# Side-chain requirements of a minibinder against DesR

A lysine lying between a cluster of acidic side chains and a patch of leucines marks the binding site on DesR, a transcriptional regulatory protein from *Bacillus subtilis*. A 92-residue minibinder covers this surface with its second and fourth helices. All structures and binding effects described here are computed, and none is measured.

Target sequence: MISIFIAEDQQMLLGALGSLLNLEDDMEVVGKGTTGQDAVDFVKKRQPDVCIMDIEMPGKTGLEAAEELKDTGCKIIILTTFARPGYFQRAIKAGVKGYLLKDSPSEELANAIRSVMNGKRIYAPELMEDLYSEANPLTDREKEVLELVADGKNTKEIAQELSIKSGTVRNYISMILEKLEVKNRIEAITRSKEKGWFK

Starting binder sequence: VHIYSQEEMKKLFAELEKRYREFKADKIKKTRRKLMRVLWEMIVQMEMYEKLAPDYKKNGELVALLAEIRRKMLKYLNEVGQHFKEEKARNQ

Modelled complex:
């Protein structure tokens, strides 16, 4: 009996996915959640065989949860509506064993779960386009600065939080804009979200 | 990613109604699985409209169709869920 936790923020999808997997004689959905944090909490406490997560959920995303669960022995499968550039590379780096699109036939999910339990990695063919995604050009510090800009912090607030001078923050912002080839902070946030480099 | 047209959604809705009638008639695992496959496909399409094509809300005919489909899907999901609980109780 394969024990499965599922995380999906859309209640109708979560219910339908649970019902589909419970149709399989060798599978049981042992828990459901609507956030990445729900998945992290359940997996660390109950240790299911498989955790299936959507990427885009409120609060902690499925990719963030997969990164936190990398060393738990739980087999992580991402099931998502669409692929953004960089998502697949992050998922692989987080050690996920499956990466599927929701618009694939439902039978393929059950078969993918069985294959993952047998030590295989299952990735939807549409993900080959994502292999050519550009690496994030930002340094770790530049990422921290951009995160704080996205949180609505001004230069002075960022400088205080990072224990650096305001002039240094302005230099980081200028470098971010140059590296991302954008004109302003709003475009930098948008470009990073589009590229899958954020959160 | 393929977001179904209004005509494709009408065809899928007709298939939903067919699979529901088959499930209601015999309630076996095969017909339940076929019904759930169509339900999943429809729910995914509705999510795609919301996430990837929110301008669909400007098309009143499509909005009305999707509202009817949502009502039927909720009904059918509830009925499948009740049947699963009853089946599980019988097998204990």
């Amino acid at each position: 009996m394969i024990s499965i936790f599922i995380a999906e923020d859309q209640q109708m999808l979560l219910g339908a996915l649970g019902s589909l997997l419970n149709l399989e004689d060798d599978m049981e959905v042992v828990g459901k959640g609507t956030t990445g944090q729900d998945a992290v909490d359940f997996v660390k406490k109950r240790q299911p065989d498989v955790c299936i997560m959507d990427i885009e959920m409120p609060g902690k995303t499925g990719l963030e949860a997969a990164e936190e669960l990398k060393d738990t022995g739980c087999k992580i499968i991402i099931l998502t509506t669409f692929a953004r550039p960089g998502y697949f590379q992050r998922a692989i780096k987080a050690g996920v064993k499956g990466y599927l699109l929701k618009d694939s036939p439902s039978e393929e999910l059950a078969n993918a779960i069985r294959s993952v339990m047998n030590g295989k990695r299952i990735y939807a063919p549409e993900l080959m386009e994502d292999l050519y995604s550009e690496a994030n050009p930002l340094t770790d510090r530049e990422k921290e600065v951009l995160e704080l800009v996205a949180d609505g912090k001004n230069t002075k607030e960022i400088a205080q939080e990072l224990s650096i001078k305001s002039g240094t923050v302005r230099n980081y912002i200028s470098m971010i804009l140059e590296k991302l080839e954008v004109k302003n902070r709003i475009e930098a946030i948008t470009r990073s979200k589009e590229k899958g480099w954020f959160k | 990613v393929h977001i179904y047209s209004q005509e494709e959604m009408k065809k899928l809705f007709a298939e939903l109604e067919k699979r529901y009638r088959e499930f209601k008639a015999d309630k076996i695992k095969k017909t339940r699985r076929k019904l759930m496959r169509v339900l999943w496909e429809m729910i995914v399409q509705m999510e795609m409209y919301e996430k990837l094509a929110p301008d669909y809300k400007k098309n009143g005919e499509l909005v009305a169709l999707l509202a009817e489909i949502r009502r039927k899907m909720l009904k059918y999901l509830n009925e499948v869920g009740q049947h699963f609980k009853e089946e599980k109780a019988r097998n204990q």

## 1. Arg37 to Asn, Ile43 to Gly and Phe84 to Gln

In the binder's second helix, Arg37 grazes target Leu20, Ser106 and Glu107, and Ile43 rests against Met12 and Leu13. Phe84, in the fourth helix, meets target Asn22. The mutant is predicted to perform better than the starting design and becomes the running best.

Asn37 hydrogen-bonds to target Ser106, Gln84 lies against Leu23, and Gly43 retains only a faint contact with Leu13. The new interactions may outweigh the lost packing, but no single replacement can be credited.

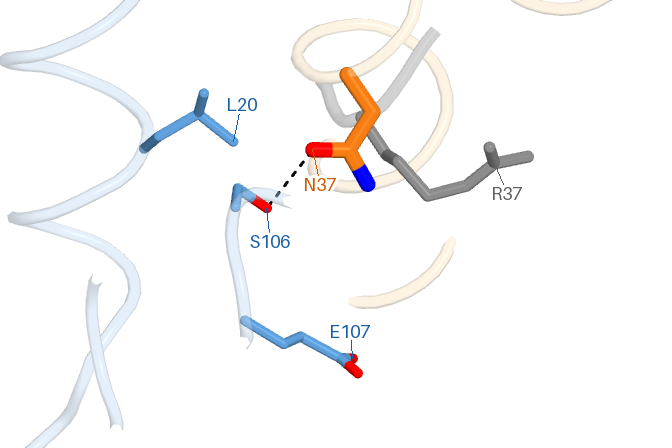
Arg37 to Asn beside target Leu20, Ser106 and Glu107, with the old side chain gray, the new one orange and target residues blue. Dashes in these pictures mark polar contacts in a single prediction; the text follows the consensus of the predictions, so the two can differ.

## 2. Met36 to Ser, Trp40 to Asn and Glu47 to Trp

Along the second helix, Met36 covers target Ala16, Ser19 and Leu20, while Trp40 sits among Leu13, Leu17, Leu79 and Lys102. Binder Glu47 hydrogen-bonds to target Thr81 and forms a salt bridge with Lys102. This mutant is expected to bind far less strongly and is set aside.

It cannot be placed reliably on the target, so its contacts are unknown. Removing large nonpolar side chains together with a salt bridge plausibly undermines the interface.

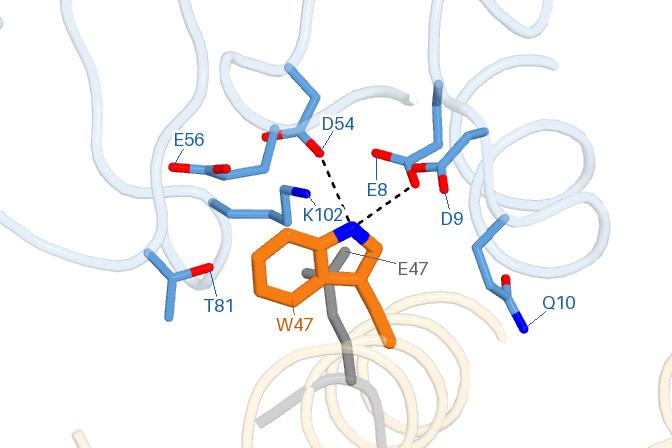
Glu47 to Trp, with target Glu8, Asp54, Thr81 and Lys102 among the residues shown.

## 3. Leu39 to Ile and Gly81 to Ile

Neither Leu39 in the second helix nor Gly81 in the fourth touches the target consistently. Together the replacements appear to improve predicted binding, and both are carried forward.

Ile39 reaches target Met12, and Ile81 covers Gly15. A glycine leaves room on a helix surface, which a nonpolar side chain may usefully fill. Replacing the binder's own glycine could also steady its fourth helix.

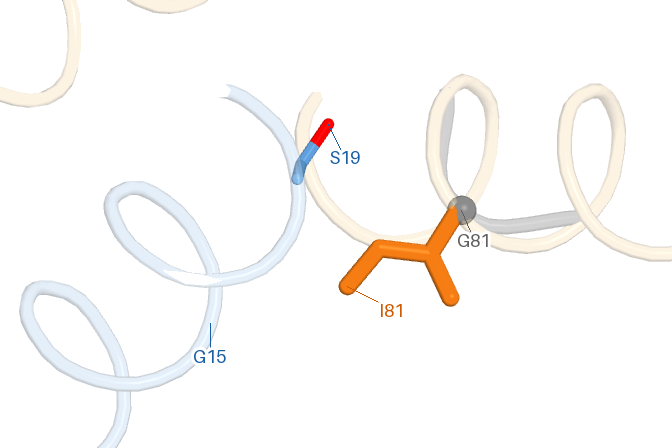
Gly81 to Ile beside target Gly15 and Ser19.

## 4. Ile39 to Leu

Binder Ile39 lies against target Met12. Once leucine is restored, the binder is modelled as neither tighter nor weaker, so Ile39 stays.

Leu39 now reaches Met12 too, and either isomer seems adequate. This points to Ile81 as the source of the preceding gain, although its contact with Gly15 lapses here and cannot be the whole explanation.

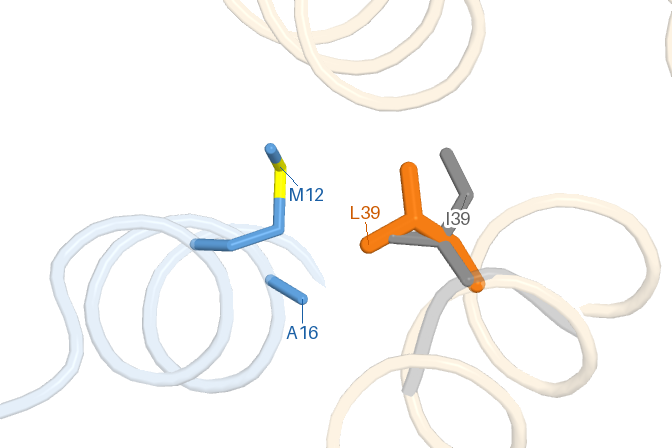
Ile39 to Leu beside target Met12 and Ala16.

## 5. Asn37 to Glu

Binder Asn37 hydrogen-bonds to target Ser106. With glutamate in place, computed binding is about the same as for the running best, which keeps Asn37.

Glu37 preserves the bond. Both amide and carboxylate can accept a hydrogen bond from serine, which may be why the added charge matters little.

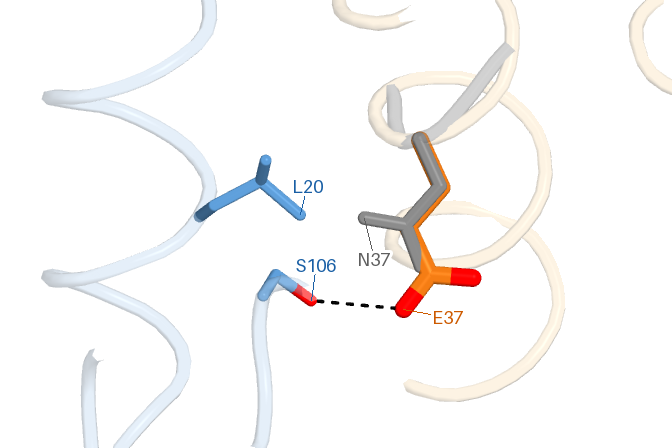
Asn37 to Glu beside target Leu20 and Ser106.

## 6. Val44 to Tyr, Leu52 to Phe and Arg70 to Tyr

Binder Val44, Leu52 and Arg70 touch target Lys102, Phe82 and Met12, respectively. The mutant is predicted to perform far worse than the running best and is dropped.

Each aromatic ring keeps its predecessor's partner, and Tyr44 adds target Asp103. Elsewhere, however, binder Trp40 loses Leu79 and binder Met48 loses Thr81. The rings may disturb how the second helix sits, though their separate effects are unresolved.

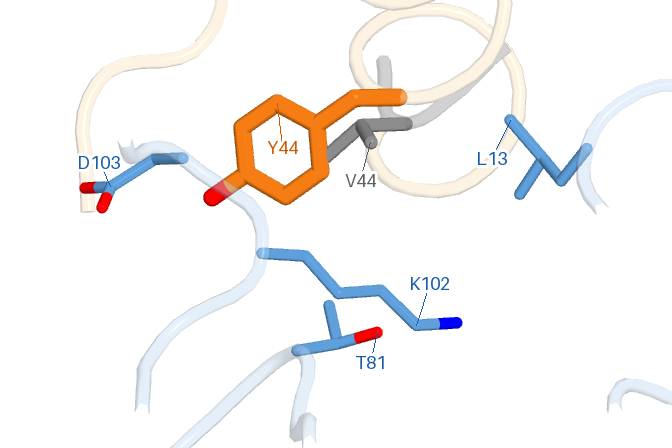
Val44 to Tyr beside target Leu13, Thr81, Lys102 and Asp103.

## 7. Met36 to Ser, Asn37 to His and Met48 to Ser

Binder Met36 spans target Ala16, Ser19 and Leu20, while Asn37 bonds to Ser106 and Met48 leans on Thr81. This mutant is expected to bind less strongly and is not retained.

Ser36 still meets Leu20 and hydrogen-bonds to Ser19, but His37 lacks the Ser106 bond and Ser48 hardly reaches Thr81. The new polar contact probably cannot repay the lost bond and the missing methionine surface.

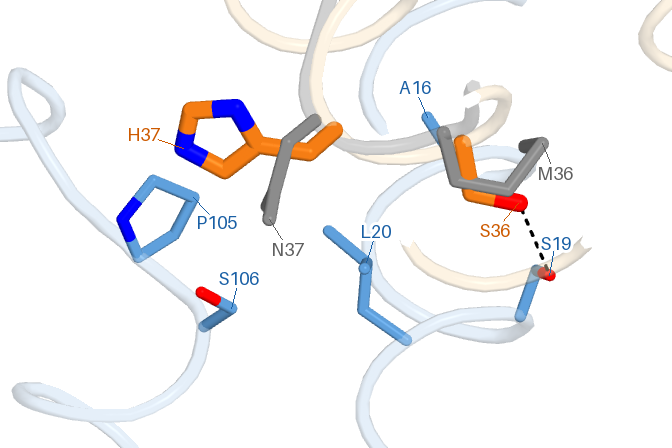
Met36 to Ser and Asn37 to His beside target Ala16, Ser19, Leu20, Pro105 and Ser106.

## 8. Trp40 to Gln and Met73 to Leu

Binder Trp40 contacts target Leu13, Leu17, Leu79 and Lys102, and hydrogen-bonds to that lysine's backbone. Met73, in the fourth helix, touches target Met12. The replacements appear to impair predicted binding severely, and neither is kept.

Leu73 still meets Met12, whereas Gln40 gives up the tryptophan's partners for Leu20. A polar amide is a poor match for the leucine patch and is the likelier cause, although it is not tested alone.

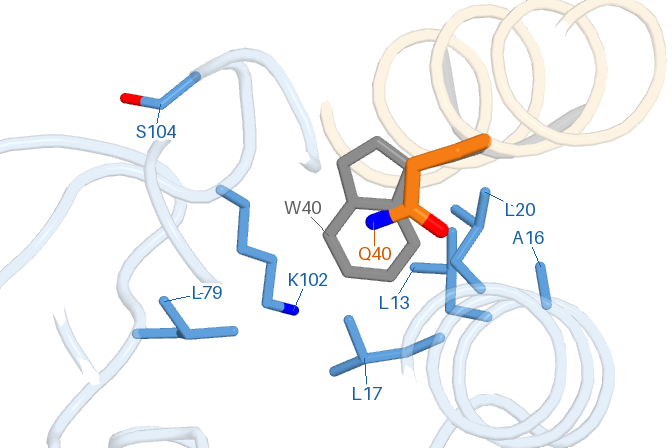
Trp40 to Gln, with target Leu13, Leu17, Leu20, Leu79 and Lys102 among the residues shown.

## 9. Val44 to Gln and Leu77 to Val

Binder Val44 touches target Lys102, and Leu77 in the fourth helix covers Met12, Gly15 and Ala16. Once both are replaced, the modelled binder is neither tighter nor weaker, and the running best stands.

Gln44 keeps Lys102 and hydrogen-bonds to the backbone of target Asp103, while Val77 retains only Gly15. Gain and loss may cancel, or both may be small.

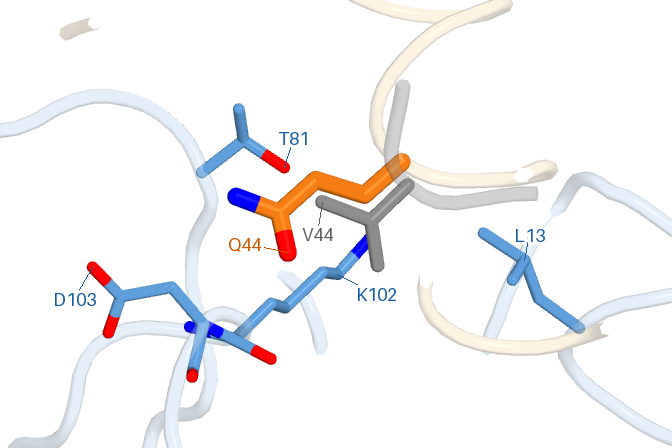
Val44 to Gln beside target Leu13, Thr81, Lys102 and Asp103.

## 10. Lys51 to Tyr and Met73 to Thr

Binder Lys51 lies against target Phe82, and Met73 against Met12. With tyrosine and threonine in place, predicted binding is about the same, and neither is adopted.

Both contacts persist, and Tyr51 also reaches target Glu56. These positions seem tolerant, although offsetting effects cannot be excluded.

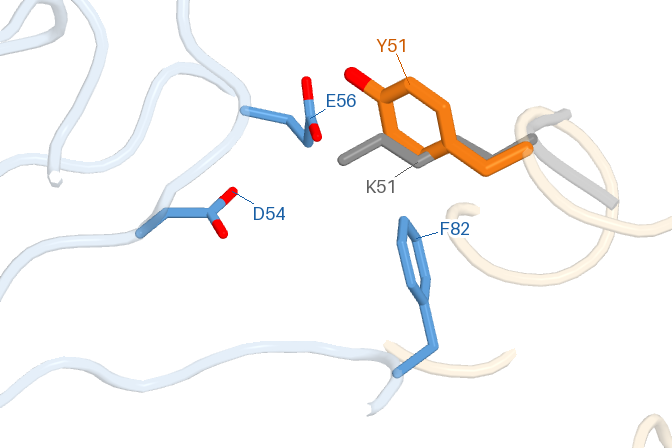
Lys51 to Tyr beside target Asp54, Glu56 and Phe82.

## 11. Leu52 to Thr, Leu77 to Val and Val80 to Leu

Binder Leu52 meets target Phe82, Leu77 covers Met12, Gly15 and Ala16, and Val80 brushes Ser19. The mutant is computed to perform far worse than the running best and is discarded.

Thr52 stays beside Phe82, Val77 keeps only Gly15, and Leu80 finds no lasting partner. Because Val77 is tolerated alongside Gln44, suspicion falls on the other replacements or on the combination. The contacts do not explain so large a loss.

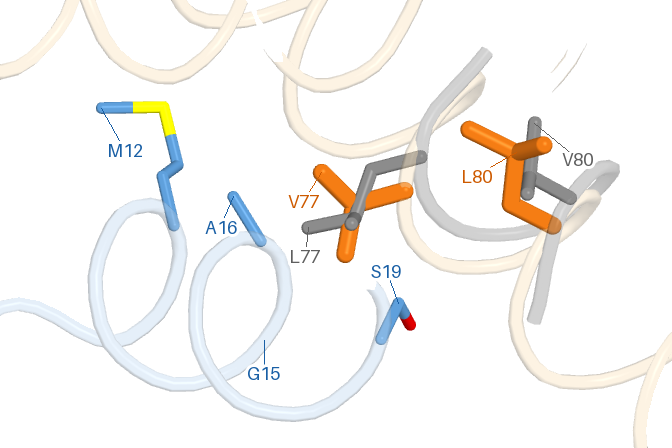
Leu77 to Val and Val80 to Leu beside target Met12, Gly15, Ala16 and Ser19.

## 12. Trp40 to Tyr, Glu47 to Gln and Lys88 to Tyr

Binder Trp40 occupies the leucine patch, and Glu47 pairs with target Lys102 close to the acidic Glu8, Asp9 and Asp54. Lys88, in the fourth helix, forms a salt bridge with target Glu28. By prediction, this mutant probably binds less strongly, and it is not kept.

Gln47 avoids the charge repulsion and hydrogen-bonds to Glu8, Thr81 and Lys102. However, Tyr40 loses Leu79 and the backbone bond to Lys102, and Tyr88 only skims Glu28. The lost salt bridges may cost more than the neutral amide recovers.

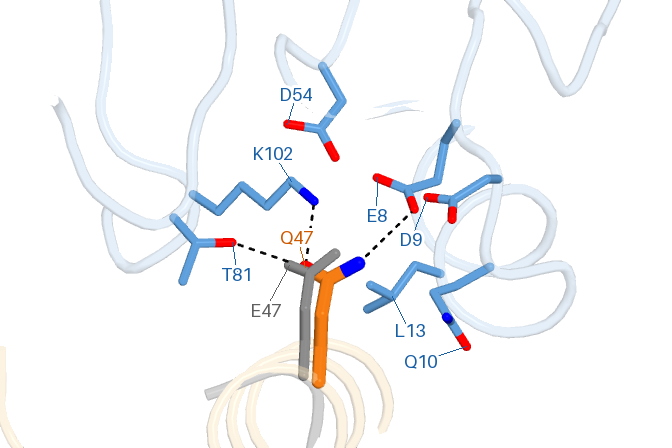
Glu47 to Gln, with target Glu8, Asp9, Asp54, Thr81 and Lys102 among the residues shown.

## 13. Trp40 to Leu

Binder Trp40 combines packing against the target's leucines with a hydrogen bond to the Lys102 backbone. Leucine appears to have no appreciable effect on predicted binding, so tryptophan remains.

Leu40 contacts target Leu13, Ala16, Leu17 and Leu20. Nonpolar coverage thus seems to matter more here than an aromatic ring or the backbone bond.

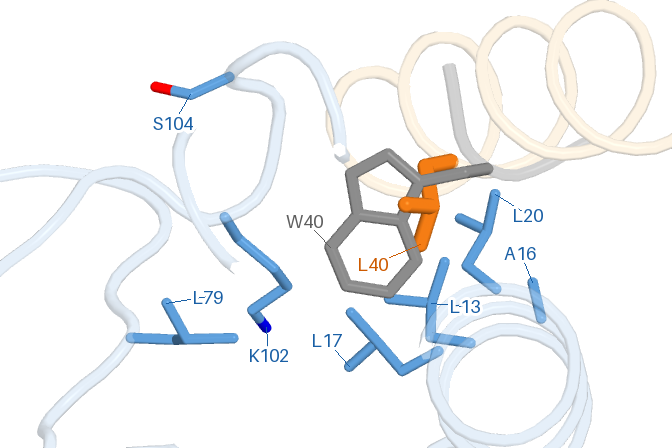
Trp40 to Leu, with target Leu13, Ala16, Leu17, Leu20 and Lys102 among the residues shown.

## 14. Met36 to Leu

Binder Met36 rests on target Ala16, Ser19 and Leu20. Once leucine is introduced, the design is predicted to bind more tightly and becomes the running best.

Leu36 keeps Ser19 and Leu20 but not Ala16, and binder Lys51 regains a salt bridge with target Asp54. Leucine is less flexible than methionine and may cost less to fix in place, although the local contacts alone do not explain the gain.

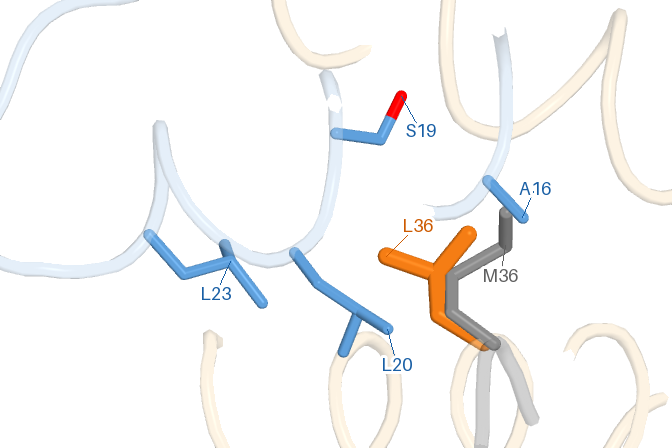
Met36 to Leu beside target Ala16, Ser19, Leu20 and Leu23.

## What the predictions favor

The best design overall is mutant 14, which carries Leu36, Asn37, Ile39, Gly43, Ile81 and Gln84 and is predicted to bind far better than the start.

Final binder sequence: VHIYSQEEMKKLFAELEKRYREFKADKIKKTRRKLLNVIWEMGVQMEMYEKLAPDYKKNGELVALLAEIRRKMLKYLNEVIQHQKEEKARNQ

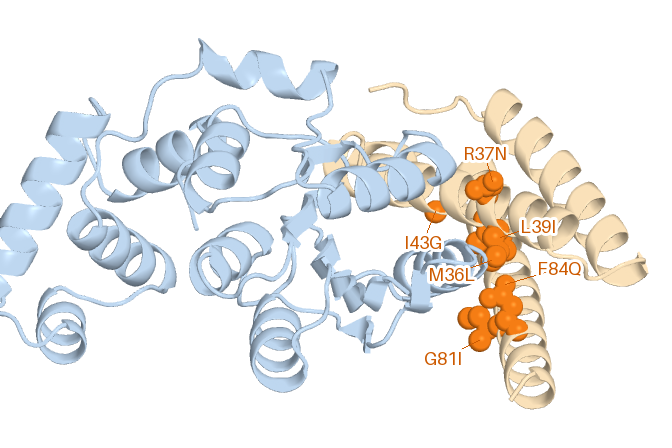
The final complex, with the target pale blue, the binder pale orange and side chains that differ from the start as orange spheres.

The predictions favor a nonpolar face on the binder's second helix: leucine at 36 against target Leu20, isoleucine or leucine at 39 against Met12, and tryptophan or leucine at 40 in the leucine patch. On the fourth helix, Met73, Leu74 and Leu77 gather around target Met12, and isoleucine is preferred to glycine at 81.

Around this core, the favored design places a hydrogen-bond acceptor at 37 for target Ser106 and pairs Glu47 with target Lys102. Binder Lys29, Arg33, Lys51 and Lys88 meet the target's acidic residues.

The predictions argue against small or midsized polar side chains at 36 and 40, and against aromatic rings at 44, 52 and 70 together. They also counsel caution in replacing Met48 or Leu52 beside target Thr81 and Phe82. Each of these warnings rests on combined replacements, so the share of any one position remains uncertain.